Biochemist: What is the target, and where does the binder sit?

Structural biologist: The target is UreE, a bacterial accessory protein that helps deliver nickel to urease. The site spans helices, strands and loops, mixing charged side chains, many of them basic, with hydrophobic patches. A helical minibinder of 94 residues lies against it, mainly through its second and third helices. The structures here are models, and every effect on binding is predicted from them rather than measured.

Biochemist: The target sequence is: MEKCYLIIDKIDKNKISDSISLSYEERFLRRKKLTSDNGLEFLVNLAETKSLSQNQAFKLDNDELIIIKLKKEKLLEITGENLMQLIWHIGNRHIPCEIKKNKIFIQNDKVIENMIKKLGGKIKLVEQTFTPEGGAYGIGRTHSHKH

The starting binder is: NAMYDRIIAFFDDLIGEVERVARETSSSAVRDELRLFASELKREKRVFGHMYDPESEDPEDERELTRELRGLLEEYRREFGPIAARLFALAAAN

The two are predicted to dock like this:
């Protein structure tokens, strides 16, 4: 089984041999057996937990690269006149959100959907890739210090 | 992996307890906040489930997962007080 100890950011396109499609939650990795889009099994074994992104690749021990693609997921698109207040409530509860000029995206979750509706938000179900704002400074899920 | 299974059980036990208290409270505000917290725990469980191989027999994985469990217990021990205080304030406002 091929092994991966390194995630790389600067990709030589000539070395890309495969891809793997990952949802938001699947992009947090430490030590896991994964299967590429073409069916290659490989063991990810990173020195620390990493939050992965689209412009990165798994570097295998044989120097082949598996490019990371983002999987489309069911998200809630949130709009409304008080969007700033909605963002504050979402962030206060550590809910992952992707922020755009006039809309927010969150994962499809009935409990959170109900909170948003009670706060006057308008909701539309969409299917797209998800790149939420990072935790503290874009590092993904963190065990950040709390008071 | 036994430690992986213990961490999953930790999440399941905590989620179950939070959801039980949510069903039993008479305050709709407290119930809503507990359901939001259970939703957060479910996300954390899923993220953990993706990070590690449940079938690993590597002794290094056992040591890493033991450290992860300790970290989770410390984090939720530290967070429990603030969550309880917020829930108490919501109940008192009703």
């Amino acid at each position: 089984m091929e092994k991966c100890y390194l995630i790389i950011d600067k990709i030589d396109k000539n070395k890309i041999s495969d891809s793997i499609s990952l949802s938001y939650e699947e992009r947090f990795l430490r030590r896991k057996k994964l299967t590429s889009d073409n069916g290659l099994e490989f063991l990810v074994n990173l020195a620390e937990t990493k939050s992965l992104s689209q412009n990165q690749a798994f570097k295998l021990d044989n120097d082949e690269l598996i490019i990371i693609k983002l999987k489309k997921e069911k998200l809630l698109e949130i709009t409304g006149e008080n969007l700033m207040q909605l963002i504050w409530h979402i962030g206060n509860r550590h809910i992952p959100c992707e922020i755009k000029k006039n809309k927010i995206f969150i994962q499809n979750d009935k409990v959170i959907e109900n909170m948003i509706k009670k706060l006057g938000g308008k909701i539309k179900l969409v299917e797209q890739t998800f790149t939420p704002e990072g935790g503290a400074y874009g590092i993904g899920r963190t065990h950040s210090h709390k008071h | 992996n036994a430690m992986y299974d213990r961490i999953i059980a930790f999440f399941d036990d905590l989620i179950g307890e939070v959801e039980r208290v949510a069903r039993e409270t008479s305050s709709s505000a407290v119930r809503d906040e507990l359901r939001l917290f259970a939703s957060e725990l479910k996300r954390e469980k899923r993220v953990f489930g993706h990070m590690y191989d449940p079938e690993s027999e590597d002794p290094e994985d056992e040591r890493e997962l033991t450290r992860e469990l300790r970290g989770l217990l410390e984090e939720y021990r530290r967070e429990f007080g603030p969550i309880a205080a917020r829930l108490f304030a919501l109940a008192a406002a009703n």

What happens with V47F/E79F in the binder?

Structural biologist: V47, in helix 2, rests against the target's E25 and F28, while E79, in helix 3, has no lasting contact. Predicted binding is about the same, so the start remains the running best. F47 also reaches target Y24 and F79 finds no steady partner, while binder R43 loses its packing against target P96. The gain and loss may offset each other.

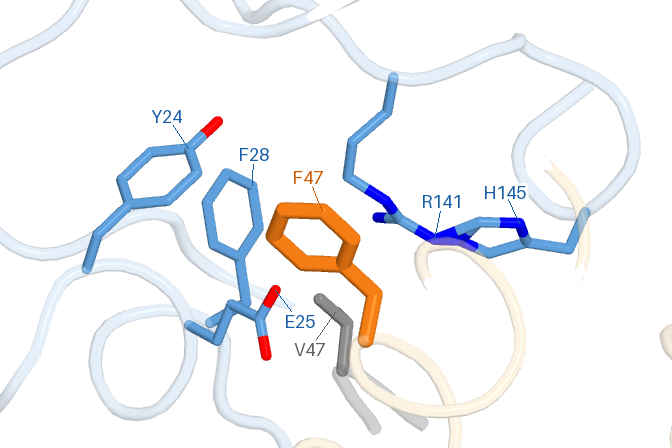
Binder mutation V47F near target Y24, E25 and F28, with the old side chain gray, the new one orange and target residues blue. The close-ups each come from a single predicted structure, whose polar contacts are dashed; the text follows the consensus of the predictions, so the two can differ.

Biochemist: What about E33H?

Structural biologist: E33, in helix 2, forms a salt bridge with the target's R93. Predicted binding is weaker, and E33 stays. Histidine only grazes R93 and is mostly uncharged at neutral pH, so it probably cannot replace the attraction between a carboxylate and arginine.

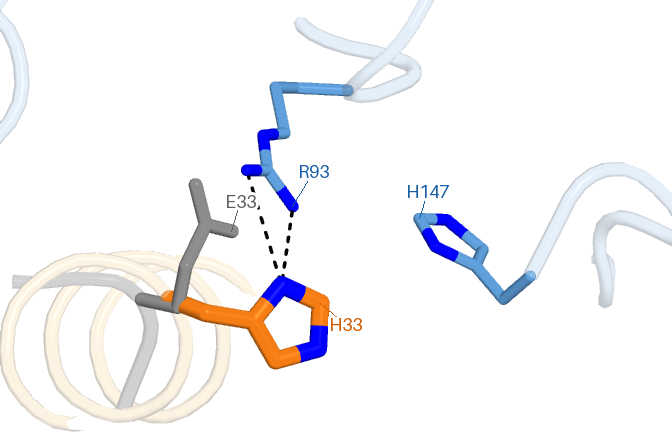
Binder mutation E33H beside target R93 and H147.

Biochemist: And R43N, further along that helix?

Structural biologist: R43 lies against P96 in a target loop. Predicted binding is much weaker, so arginine is retained. The variant cannot be placed on the target with confidence, which leaves no new contacts to interpret. Asparagine may simply be too short to cover the surface that arginine reaches.

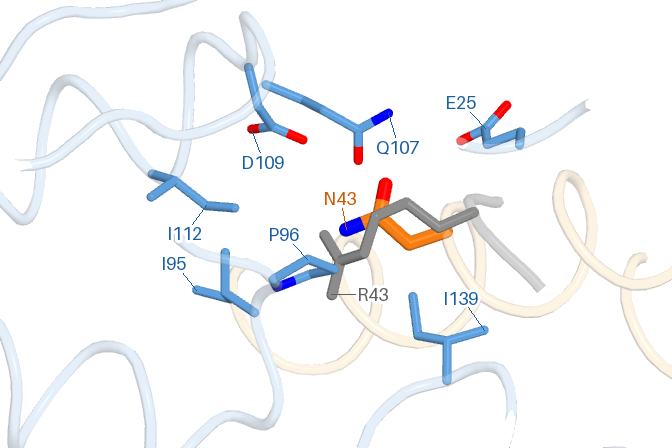
Binder mutation R43N, with target residues including I95, P96, Q107 and D109.

Biochemist: What does reversing a charge with E40R do?

Structural biologist: E40, also in helix 2, only brushes the target's R93 and H94. Predicted binding is stronger, and this variant becomes the running best. R40 settles against H94, although binder E44 loses its salt bridge to target R141. The longer side chain plausibly turns a marginal contact into useful packing.

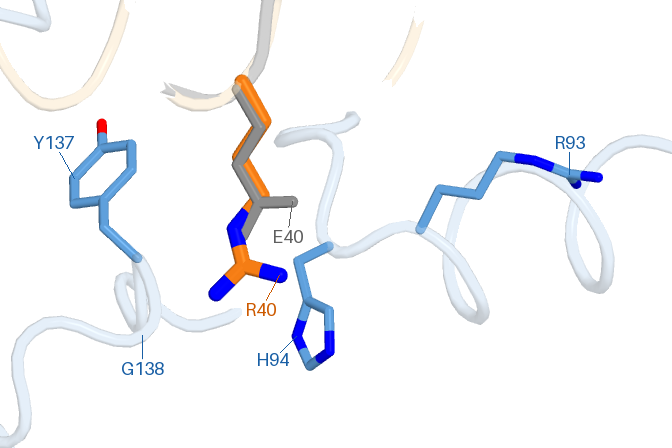
Binder mutation E40R near target R93, H94, Y137 and G138.

Biochemist: With R40 in place, how does R35S fare?

Structural biologist: R35, in helix 2, makes only glancing contact with the target's V111. The mutation leaves predicted binding essentially unchanged and is not kept. Serine is just as marginal against V111, suggesting that arginine's length and charge contribute little here.

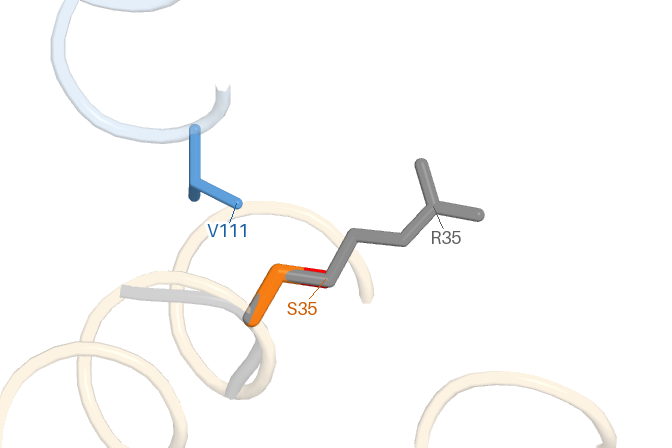
Binder mutation R35S beside target V111.

Biochemist: What about replacing a hydroxyl group, with S39V?

Structural biologist: S39, one helical turn along, hydrogen-bonds to the target's D109. Predicted binding is similar, so serine stays. Valine cannot make that bond but fits against target D109, V111 and I112. Added packing appears to compensate for the missing polar contact.

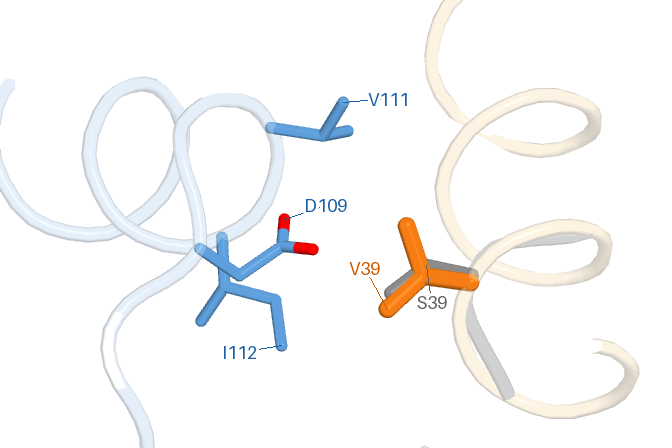
Binder mutation S39V among target D109, V111 and I112.

Biochemist: Over in helix 3, what follows from E64Q?

Structural biologist: In the running best, E64 lies against the target's R30 and forms a salt bridge with it. Predicted binding holds about level, and the mutation is set aside. Glutamine preserves the packing without the charge pair, while binder D58 gains a salt bridge to target R31. Either the original bridge matters little or the new one makes up for it.

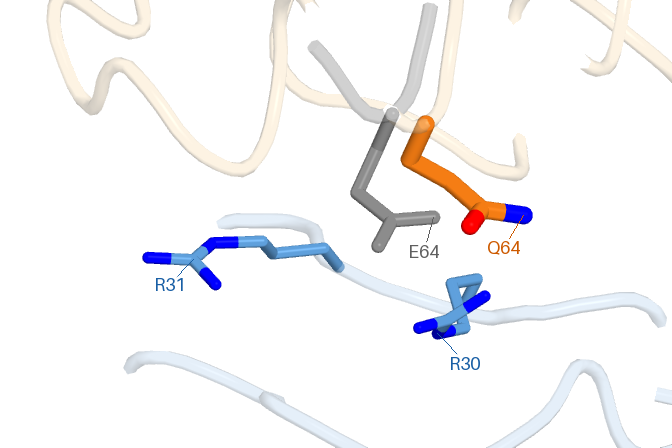
Binder mutation E64Q near target R30 and R31.

Biochemist: How does an aromatic ring behave in R35Y?

Structural biologist: The arginine again just skims the target's V111. There is no appreciable change in predicted binding, and the running best stands. Tyrosine hardly engages V111 either, so a large ring does not seem enough to establish a contact from here.

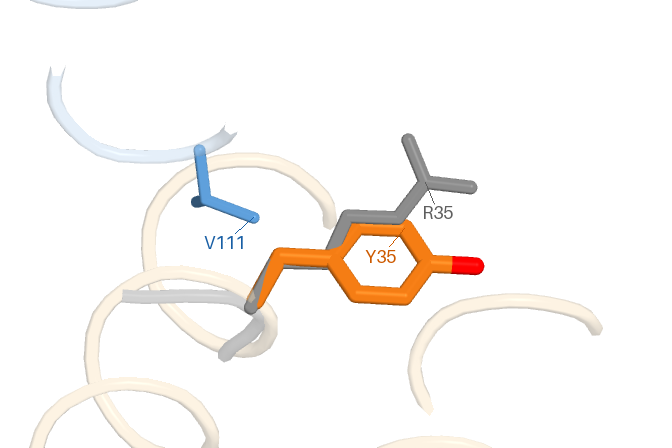
Binder mutation R35Y beside target V111.

Biochemist: And E75N?

Structural biologist: E75, in helix 3, scarcely reaches G140 in a target loop. Predicted binding is about the same, so this is not carried forward. Asparagine does lie against target H143, but that contact apparently adds little.

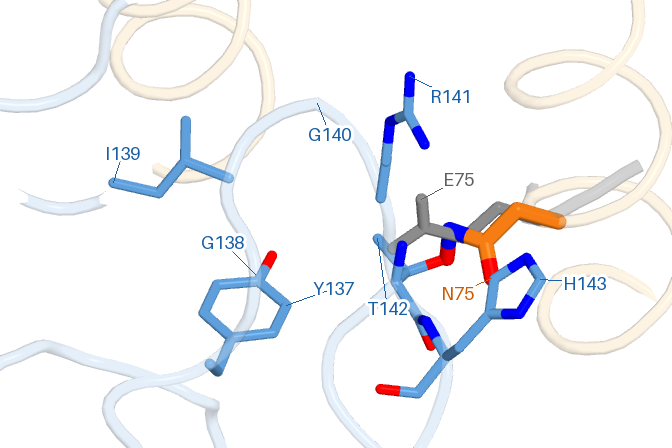
Binder mutation E75N alongside the target stretch from Y137 to H143.

Biochemist: What happens when both positions change in E64L/E75Y?

Structural biologist: E64 has its packing and salt bridge with target R30, and E75 its faint contact with target G140. Predicted binding is improved, and both mutations join E40R in the running best. L64 rests against target R31, Y75 meets target T142, and binder D58 gains a salt bridge to R31.

Leucine can cover the aliphatic part of an arginine, and tyrosine offers a broad surface, so better packing is a reasonable explanation. Neither mutation appears alone, so neither can take the credit. The D58 bridge is unlikely to be the whole reason, since it also forms with E64Q.

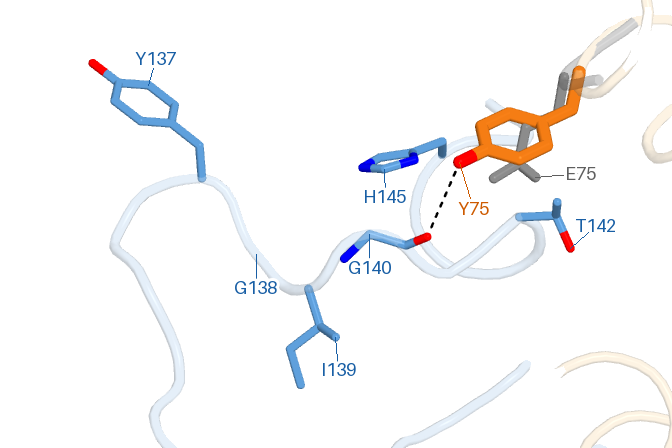
Binder mutation E75Y, with target residues including I139, G140 and T142.

Biochemist: From there, what does M51V/Y75Q do?

Structural biologist: M51, at the end of helix 2, nestles among the target's F28, L29, T49 and H143, with a backbone hydrogen bond to target R31. Y75 touches target T142. The pair reduces predicted binding, so M51 and Y75 stay.

V51 contacts target F28, R30 and T49 and makes backbone bonds with R30 and R31, but no longer reaches L29 or H143. Q75 meets target G140 and hydrogen-bonds to the backbone of R141. In the binder's loop, D53 gains a backbone bond with target R31 but loses contacts with K32 and K33, and Y52 loses its bond to K32. Short, branched valine may fill the patch less well than flexible methionine, though losing tyrosine or rearranging the loop could also be responsible.

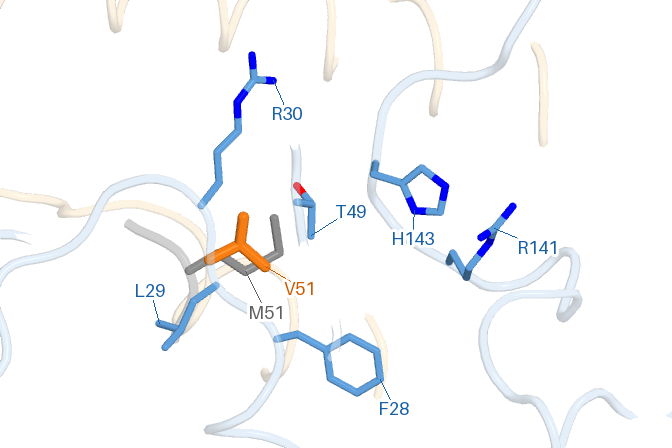
Binder mutation M51V, with target residues including F28, L29, R30 and T49.

Biochemist: What about L64M?

Structural biologist: L64 leans on the target's R31. Predicted binding is effectively unchanged, and leucine remains. Methionine touches both R30 and R31, and binder D53 gains a backbone hydrogen bond with R31. Either hydrophobic side chain seems adequate beside these arginines.

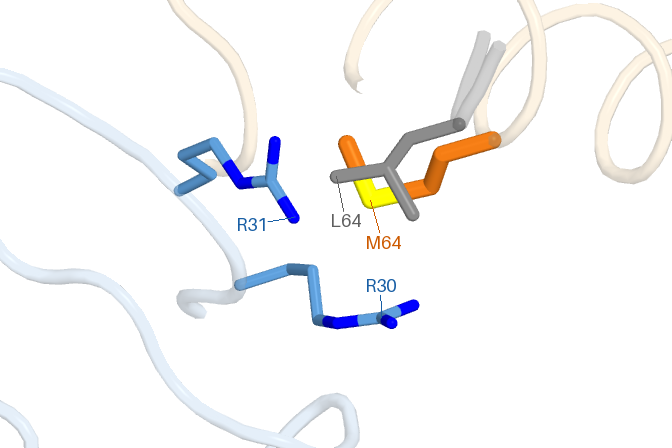
Binder mutation L64M near target R30 and R31.

Biochemist: How does exchanging rings with H50Y turn out?

Structural biologist: H50, in helix 2, sits against the target's E25 and E26, and its backbone hydrogen-bonds to target K32. With tyrosine, predicted binding is weaker, so histidine is kept. Y50 preserves that bond and touches E26, L29, K32 and L34, but leaves E25. Binder D53 also loses contacts with target K32 and K33.

The smaller histidine may suit the acidic pair better, while tyrosine may crowd the neighboring loop. A close approach of like charges, binder R86 and target R93, disappears too, but any relief seems insufficient.

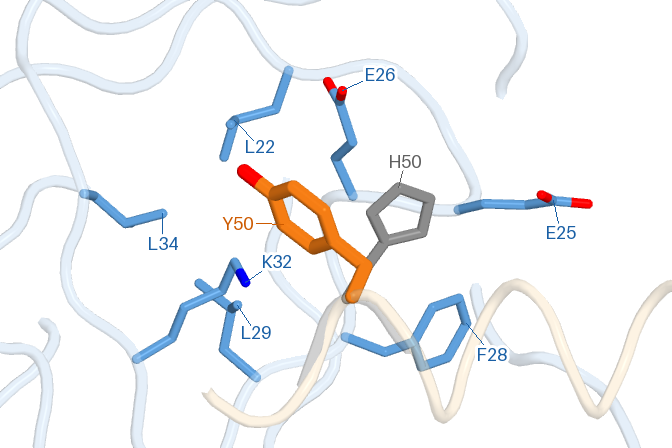
Binder mutation H50Y, with target residues including E25, E26, L29, K32 and L34.

Biochemist: And a hydrophobic side chain, with E33I?

Structural biologist: This replaces the glutamate paired with the target's R93. Predicted binding is reduced, and the mutation is dropped. Isoleucine makes no persistent target contact. Together with E33H, that points to the negative charge as the useful feature here.

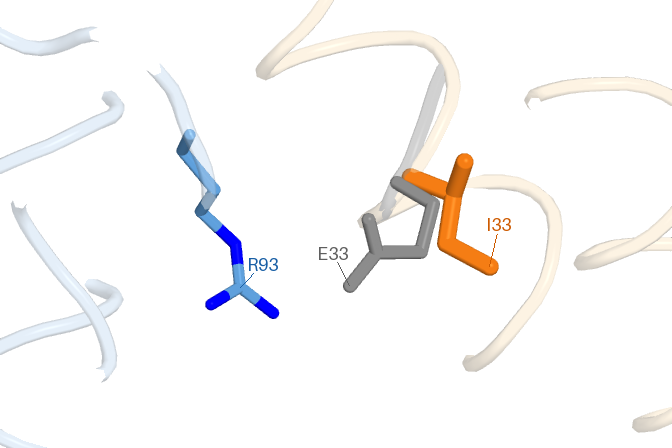
Binder mutation E33I beside target R93.

Biochemist: What is the effect of V30I?

Structural biologist: V30 sits in a binder loop with no stable target contact. Predicted binding stays much the same, and valine is retained. Isoleucine has no steady partner either, so its extra carbon is probably too far away to matter.

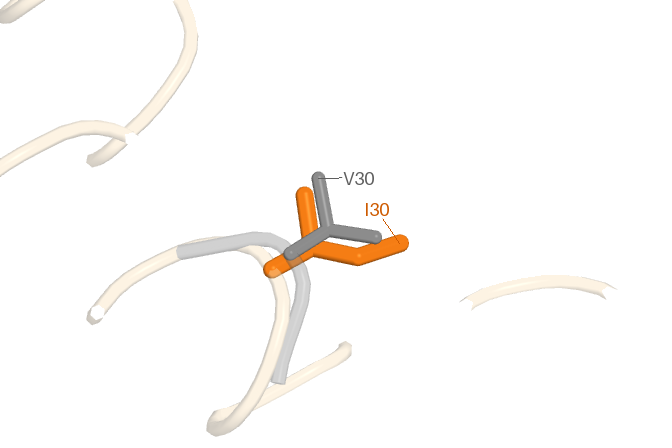
Binder mutation V30I, with no target residue close enough to be drawn.

Biochemist: What about proline, in R35P?

Structural biologist: R35 still only grazes the target's V111. Predicted binding is stronger, and P35 enters the running best. Proline fits against V111. Elsewhere, binder D53 gains a backbone bond with target R31 and a salt bridge with K32, while binder E68 pairs with target R30 and binder R67 no longer sits close to that like charge. The hydrogen bond from binder Y52 to K32 and the bridge from binder D58 to R31 are lost.

Since serine and tyrosine make no clear difference, removing arginine is unlikely to explain this. Proline often disrupts helices, but fairly early in this one its compact ring may suit V111 or subtly reposition the binder.

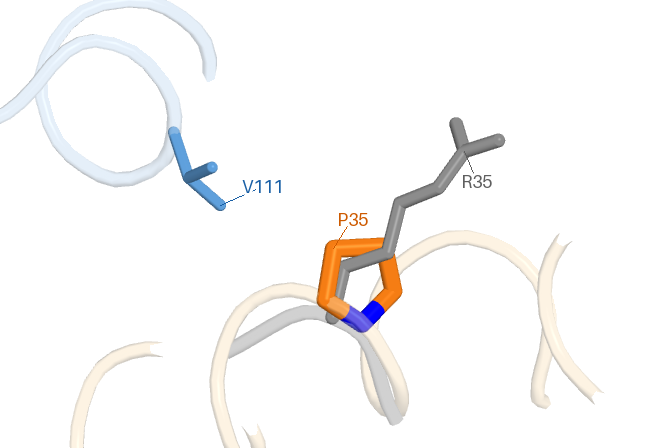
Binder mutation R35P beside target V111.

Biochemist: What does shortening an acid with E68D do?

Structural biologist: E68, in helix 3, now has both packing and a salt bridge with the target's R30. Predicted binding is comparable, so glutamate stays. Aspartate keeps the bridge without the packing, and binder V47 gains contact with target R141. The charge pair appears to tolerate either length.

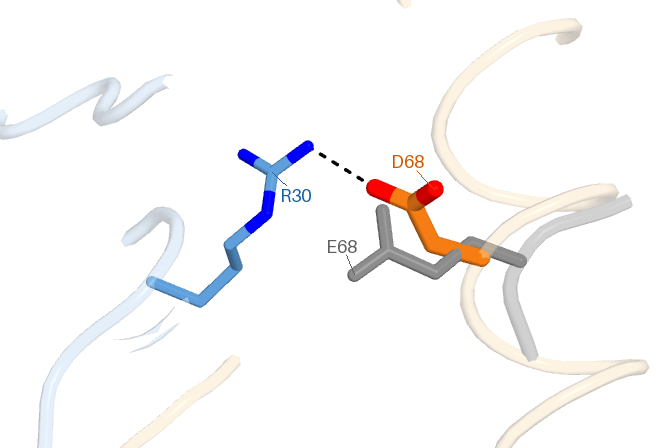
Binder mutation E68D beside target R30.

Biochemist: Which design is best overall?

Structural biologist: It carries R35P/E40R/E64L/E75Y. Its predicted binding is much stronger than that of the start, and its interface is modeled with confidence.

Its sequence is: NAMYDRIIAFFDDLIGEVERVARETSSSAVRDELPLFASRLKREKRVFGHMYDPESEDPEDERLLTRELRGLLEYYRREFGPIAARLFALAAAN

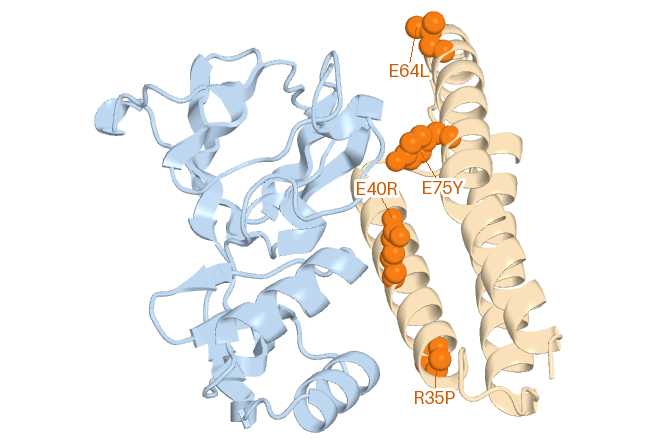
The whole final complex, with the target pale blue, the binder pale orange and the side chains that differ from the start as orange spheres.

Biochemist: So what does this target want from a binder?

Structural biologist: The predictions favor an interface carried mainly by helix 2. They prefer an acid at binder position 33 facing target R93, long arginines at 40 and 43 against H94 and P96, proline at 35 against V111, and histidine at 50 beside E25 and E26. Binder M51 covers the target patch of F28, L29 and T49 and, along with D53, bonds to the target backbone. Binder L36 meets the hydrophobic V111, I112 and M115, while D32 and R46 pair with target K118 and E25, though no variant tests those three binder positions.

On helix 3, the predictions favor leucine at 64 together with tyrosine at 75, with methionine an acceptable substitute at 64. Their exact role is uncertain, because in the final model Y75 lies against target G140 and L64 has no steady contact. Either acid at 68 can pair with target R30.

The changes to avoid are removing the charge at 33, putting tyrosine at 50, combining M51V with Y75Q and, above all, shortening R43 to asparagine. Extra contact alone, as with valine at 39 or methionine at 64, does not ensure stronger predicted binding.